# Nanobody design review: anthranilate phosphoribosyltransferase

The target is anthranilate phosphoribosyltransferase from Cyanophyceae, possibly a single domain of it.

Target sequence: MQSGTPTHSMPLEELIEQILNSHSITRDEEHRLVSALSGSIAMDEDLQAAIQRIFYGMRHGLLNVVD

Starting nanobody, numbered sequentially along the chain: QVQLVESGGGLVQPGGSLRLSCAASGSFSRFSYVGWYRQAPGKQRELVAHISSGGSTNYADSVKGRFTISRDNAKNTVYLQMNSLKPEDTAVYYCNENLLPNPDVPVPDDDPFASWGQGTQVTVSS

The predicted pose of the binder on its target:
């Protein structure tokens, strides 16, 4: 069985929706979100706010961080 | 962060209808759920209904079949059509936008990623 479904190949918007709906995030997904915020590609305000919401949830125990 | 203003509350007899409106000062997030919570005196605030940007709806069991939530993205407005009203529906109804809806965990009052209206009173009494 393979748990390595490549979340980095999923569109960022779909990944964010999956994280918000499942209330769970992996370390790989976290690193991908950090990279997206640091990237040179502009993101709209909704996308940026959703990523910041996810980080807030991680800091405050509202999301499960899984490996 | 949008500001939310509710309207449409009032006094109605059992079996009557009301339509609540929630107007936002700007566009709702495409990642949020927008909807209605209610709080009766001495009770905890409970979800009534919410709707996603894609149109997915969720209703409390106590209102299914009687209440319908809808949204008009061009007007930044969400509506709650309340039919067949009962005395148990008496409460202050609050509009809410929330980026992290968790059906198992209530939205904290101090969550900076949730917006609340000031509430509109609905009273169902003969």
């Amino acid at each position: 069985m393979q748990s390595g479904t490549p979340t980095h190949s999923m569109p960022l918007e779909e990944l964010i929706e999956q994280i918000l709906n499942s209330h769970s995030i992996t370390r790989d997904e976290e690193h991908r979100l950090v990279s997206a915020l640091s990237g040179s590609i502009a993101m709209d305000e909704d996308l940026q706010a959703a990523i910041q919401r996810i980080f807030y949830g991680m800091r405050h125990g509202l999301l499960n961080v899984v490996d | 962060q949008v500001q939310l203003v509710e309207s449409g509350g009032g006094l109605v007899q059992p079996g009557g209808s009301l339509r609540l409106s929630c107007a936002a000062s700007g566009s709702f997030s495409r990642f949020s759920y927008v909807g209605w919570y209610r709080q009766a005196p001495g009770k905890q605030r409970e979800l009534v209904a919410h709707i996603s940007s894609g149109g997915s709806t969720n209703y409390a069991d106590s209102v299914k079949g009687r209440f319908t939530i809808s949204r008009d993205n061009a007007k930044n407005t969400v509506y709650l059509q309340m039919n067949s009203l009962k005395p148990e529906d008496t409460a202050v109804y609050y509009c809410n936008e929330n980026l992290l809806p968790n059906p198992d965990v209530p939205v904290p009052d101090d969550d900076p990623f949730a917006s609340w209206g000031q509430g509109t009173q609905v009273t169902v009494s003969s």

Nothing here is measured in a lab: the structures and the verdict on each mutation are computed predictions.

## The CDR1 and CDR3 loops

The first candidate pairs S29N in CDR1 with P101G in CDR3, and is predicted to bind more tightly than the starting design. Binder S29 only grazes target D46, whereas the longer N29 packs against it and hydrogen-bonds to its backbone. Binder position 101 shifts from a light touch on target H23 to light touches on L20 and N21. The new bond and a more flexible loop could each contribute. This candidate becomes the template, the best design so far, on which further mutations are made.

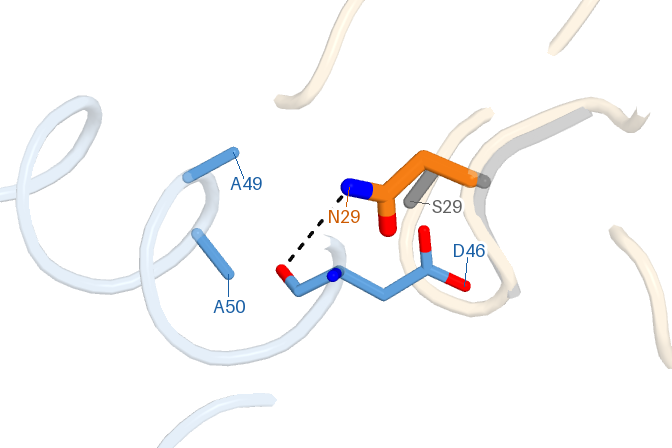
S29N beside target D46, A49 and A50, with the old side chain gray, the new one orange and target residues blue. These views use one predicted model apiece and draw its polar contacts as dashes; some don't hold up in repeat predictions, and the text doesn't count them.

Upon N102G and D110T, both in CDR3, the complex is predicted to form about as readily. Binder position 102 brushes target H23 before and after, now reaching N21 too, and position 110 stays in faint contact with target Y56. Neither original side chain appears to contribute much. Binder Y33 gains a hydrogen bond to target N21, but the template stays.

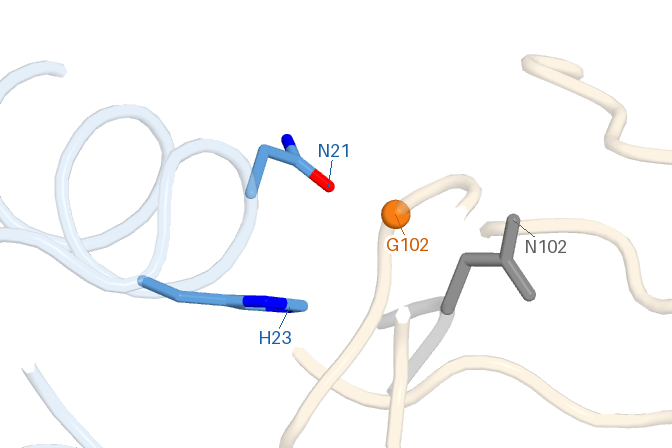
N102G near target N21 and H23.

The model says L100N with P108S, also in CDR3, leaves the interface about as strong. Binder L100 packs on target R53, while N100 only skims L20, H23 and R53, and S108 gives up the proline's contact with target L62. The bond from binder Y33 to target N21 appears again and may offset these losses. Neither mutation is kept.

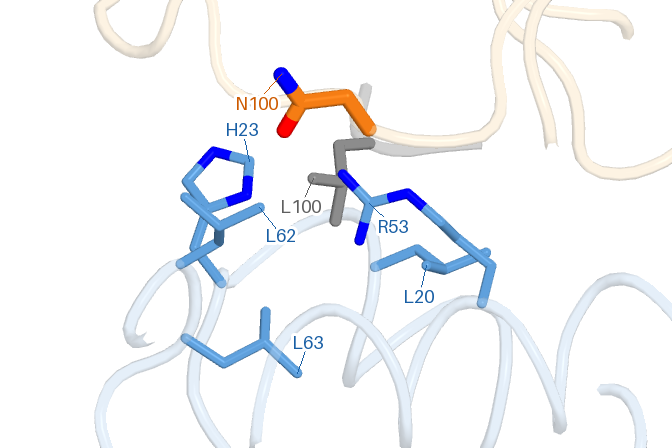
L100N among target L20, H23, R53, L62 and L63.

Predicted binding after N29Y and F113W is far worse than the template's. Binder N29 bonds to the backbone of target D46, and F113, in CDR3, lies against target Q52, R53 and Y56. The candidate cannot be placed reliably, so its contacts are unknown. Either enlarged side chain might crowd its site, and both are dropped.

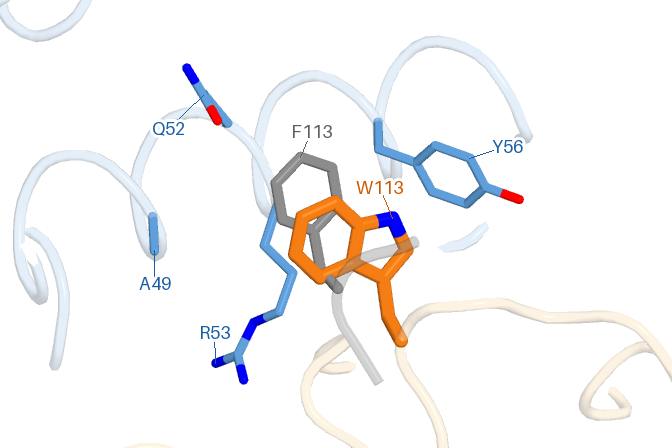
F113W with target A49, Q52, R53 and Y56.

The computed outcome for P103T in CDR3 is a gain. Binder P103 has no lasting contact, whereas T103 packs on target H23. Next door, the backbone of binder N102 gains a hydrogen bond to target N21, although binder L100 loses its packing on target R53. Removing the proline ring plausibly lets the loop settle against this part of the target. P103T joins the template.

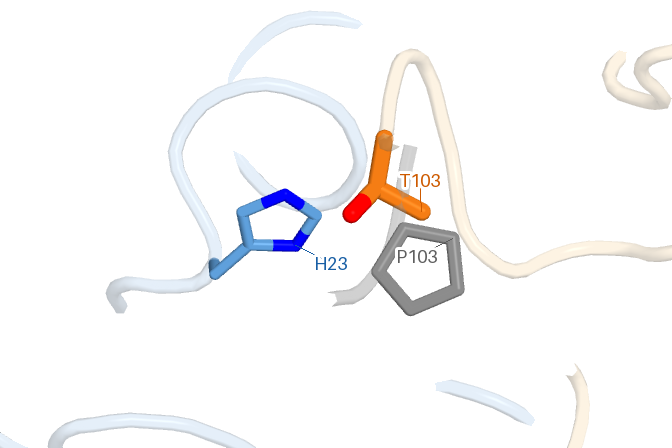
P103T next to target H23.

With N29H and G101E, the nanobody is expected to bind far less tightly. No trustworthy pose emerges, leaving unknown what replaces binder N29's bond to target D46 or G101's light contact with target L20 and N21. Histidine may fit poorly, or glutamate may bring unwelcome bulk and charge near the target's leucine. The template stands.

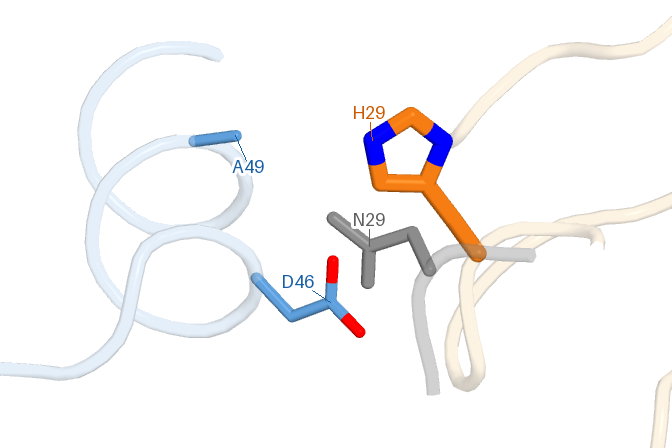
N29H near target D46 and A49.

## Around target R53 and N21

Upon L99W in CDR3, the modelled complex forms less readily. Binder L99 packs on target A49 and R53, and tryptophan extends this to L20 and A50. Binder Y33 also bonds to target N21 and binder P108 meets target L62, but binder N102 loses its backbone bond to N21. The large indole may displace the loop, so more contact need not mean a better fit. Leucine stays.

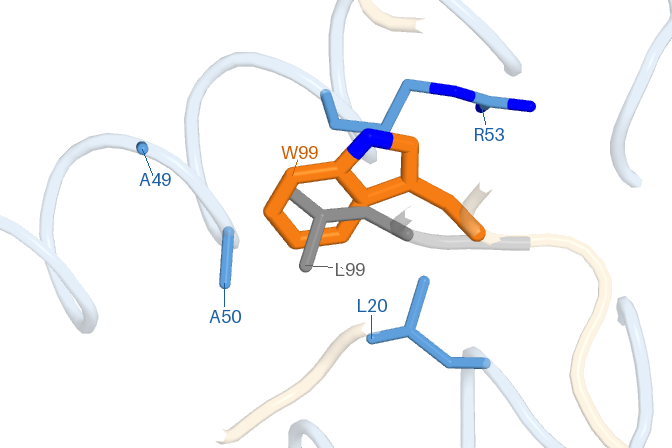
L99W against target L20, A49, A50 and R53.

The model says D111T in CDR3 greatly weakens the interface. Binder D111 forms a salt bridge with target R53, while the neutral threonine makes no consistent contact. Binder L100 regains its packing on R53, which evidently does not compensate. As a lone mutation, this is good evidence that the aspartate matters, probably through its charge, and D111 is retained.

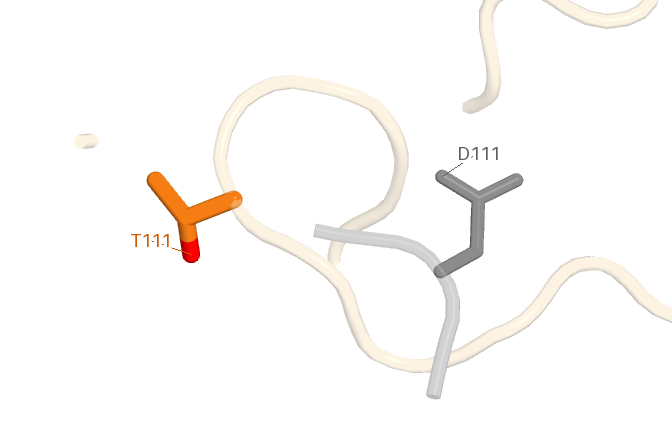
D111T, with the old binder laid onto the new pose and no target residue close enough to draw.

Predicted binding after Y33W in CDR1 and L100N in CDR3 is better than the template's. Binder Y33 only brushes target N21, but W33, whose ring carries an NH donor, hydrogen-bonds to it. Binder N100 replaces the leucine's glancing contacts with a hydrogen bond to target R53, whose guanidinium suits an amide oxygen. L100N gave no gain alongside P108S, so its value may depend on its surroundings, or W33 may supply the benefit. Both mutations enter the template.

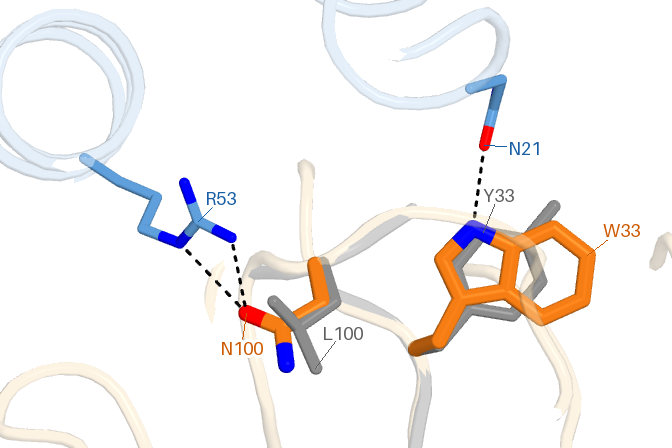
L100N and Y33W with target N21 and R53.

For L99F with N102D, the computed outcome is a wash. Binder F99 keeps the contact with target R53 and trades A49 for L20 and A50. Binder D102 loses the backbone bond to target N21 and merely touches that residue. Phenylalanine seems to be accommodated where the larger tryptophan was costly, though the two mutations could be offsetting each other. The template is unchanged.

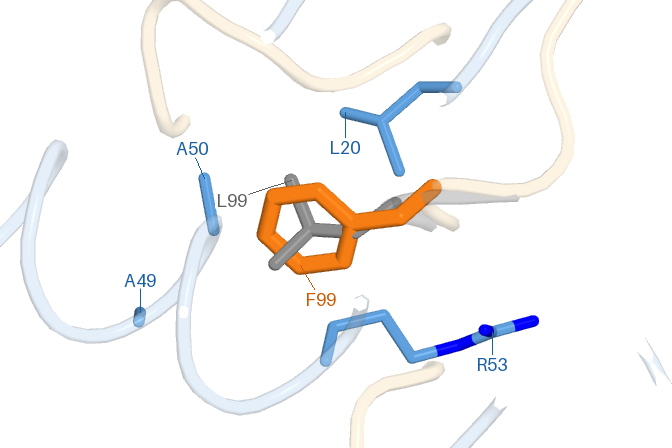
L99F against target L20, A49, A50 and R53.

Following N29S and N102D, the nanobody is predicted to bind about as tightly as the template. Binder S29 loses the hydrogen bond to target D46 and most of the contact. This time binder D102 keeps the backbone bond to target N21, packs on it and adds a backbone bond to H23. These gains may balance the loss in CDR1. Neither mutation is carried forward.

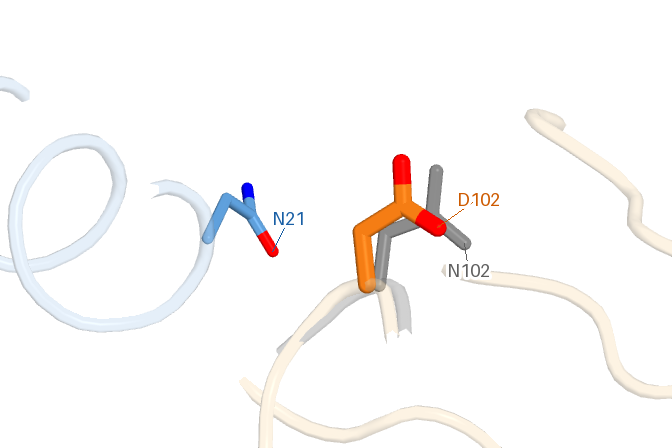
N102D beside target N21.

Upon N100L and P112G, both in CDR3, the complex is predicted to form far less readily. Binder L100 exchanges the hydrogen bond to target R53 for packing on R53 and L62 and a backbone bond to H23. Binder G112 loses the proline's contact with target Y56, which binder D111 now packs against, and binder N102 loses its bond to target N21. Glycine may remove both a ring contact and useful stiffness, but its share of the loss is uncertain. The template holds.

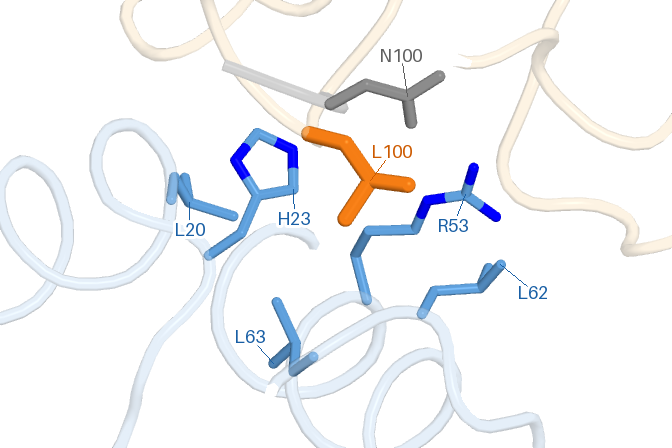
N100L among target L20, H23, R53, L62 and L63.

## The helical surface and adjoining loop

The model says F31S in CDR1 weakens the interface. Binder F31 nestles among target E13, I16, E17, D46, L47 and A50, while serine makes only faint contact with this patch. Binder R30 adds packing on target E13 without making up the difference. A small polar side chain presumably leaves the patch's nonpolar surface poorly covered, and F31 stays.

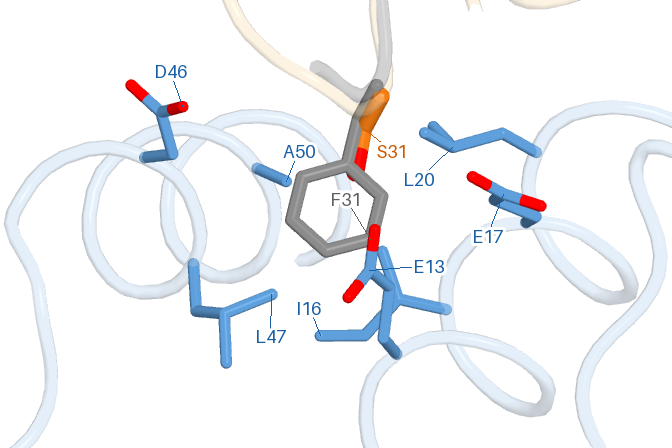
F31S amid target E13, I16, E17, L20, D46, L47 and A50.

Predicted binding after N29S and G101F is far worse than the template's. Binder S29 again loses the bond to target D46. Binder F101 packs on target H23, R53 and L62, while binder N100 and V105 pick up target L20 and H23, respectively. However, the contacts from binder N102 and T103 to target N21 and H23 vanish. Since N29S was tolerated alongside N102D, a loop rearranged by the phenylalanine is the likelier cause. Both mutations are discarded.

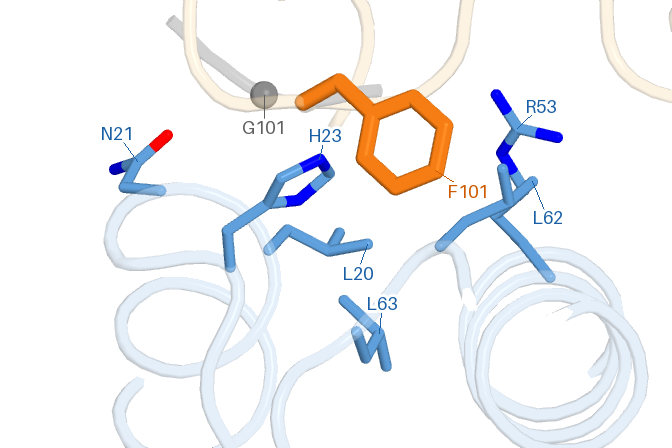
G101F among target L20, N21, H23, R53, L62 and L63.

The computed outcome for F31Q with L99D is a large loss. The candidate has no dependable pose to compare with binder F31's broad contact or L99's packing on target A49 and R53. Both mutations put polar groups in place of hydrophobic ones, which probably undermines the packing, even though aspartate could in principle pair with R53. The template remains.

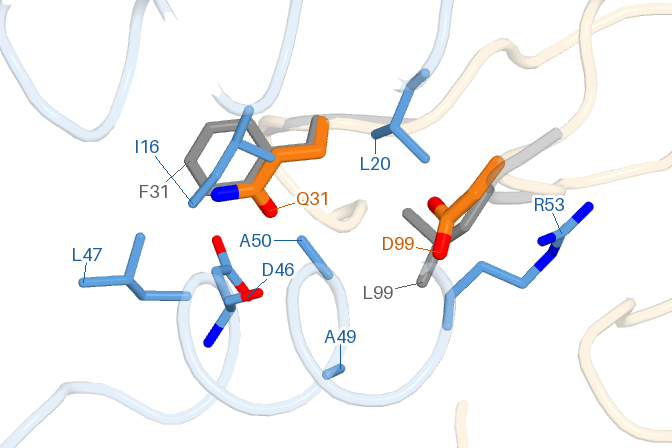
F31Q and L99D laid onto the earlier design's pose, with target I16, L20, D46, L47, A49, A50 and R53.

With N29S and N100L, the nanobody is expected to bind less tightly. Binder S29 gives up the bond to target D46, and binder L100 gives up the bond to target R53, though it packs there and bonds to H23 through its backbone. The result suggests that the two asparagines are useful together, without showing which matters more. Both stay.

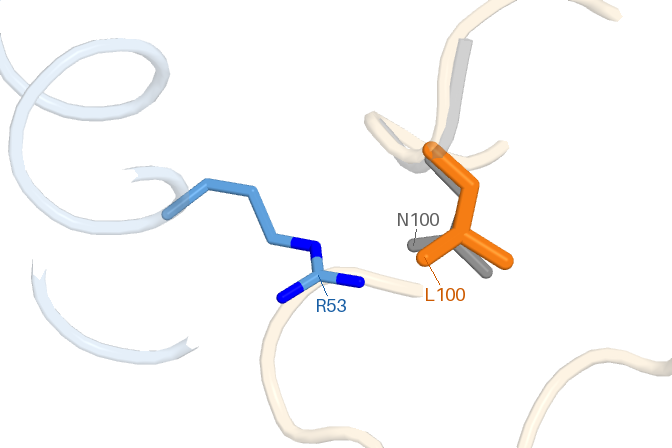
N100L next to target R53.

Upon F31L and G101Y, the modelled complex forms far less readily. Binder L31 still packs on target E13, E17 and A50, but no longer on I16, D46 or L47. Binder Y101 presses on target L20 and N21, and binder N102 and T103 again lose their hold on target N21 and H23. A thinner CDR1 contact and a displaced CDR3 could both be responsible. Neither mutation is adopted.

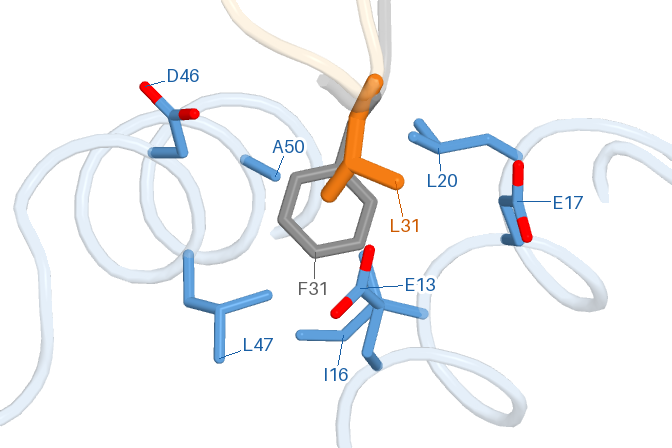
F31L amid target E13, I16, E17, L20, D46, L47 and A50.

## What the predictions favor

The best design carries S29N, Y33W, L100N, P101G and P103T. It is predicted to bind far better than the starting nanobody, with a confidently modelled interface.

Final sequence: QVQLVESGGGLVQPGGSLRLSCAASGSFNRFSWVGWYRQAPGKQRELVAHISSGGSTNYADSVKGRFTISRDNAKNTVYLQMNSLKPEDTAVYYCNENLNGNTDVPVPDDDPFASWGQGTQVTVSS

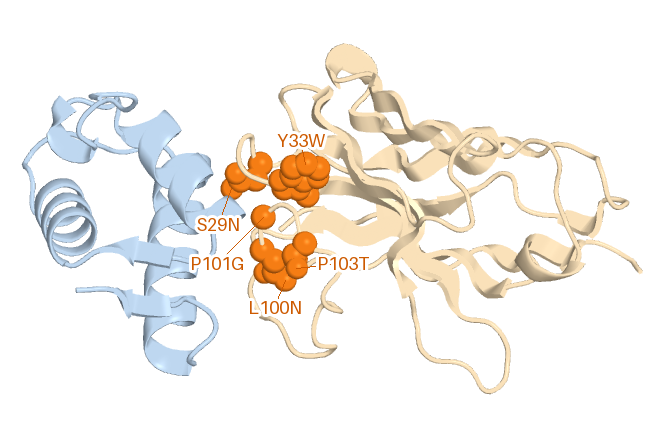
The whole final complex, target pale blue and binder pale orange, with side chains that differ from the start as orange spheres.

In CDR1, the predictions favor phenylalanine at binder position 31, covering the helical patch around target I16, L47 and A50. Binder R30, never mutated, supplies a positive charge for salt bridges to target E13, D44 and D46. Binder N29 and W33 provide hydrogen bonds to the backbone of target D46 and to N21, respectively.

In CDR3, they favor surrounding target R53 with a moderately sized hydrophobic residue at binder position 99 and a hydrogen-bonding asparagine at 100. Aspartate at 111 is worth keeping, although its salt bridge is not among the final design's main contacts. Binder P112 and F113 cover target Y56. Glycine at 101 and threonine at 103 appear to let the loop meet target N21 and H23, while position 102 bonds through its backbone and tolerates other side chains.

The clearest things to avoid are serine at binder position 31, tryptophan at 99 and threonine at 111, each a predicted loss on its own. Large side chains at 29 or 101, glycine at 112 and tryptophan at 113 also look risky, though they appear only in paired mutations. Added bulk that costs CDR3 its hold on target N21 and H23 is disfavored, even when it creates new contacts.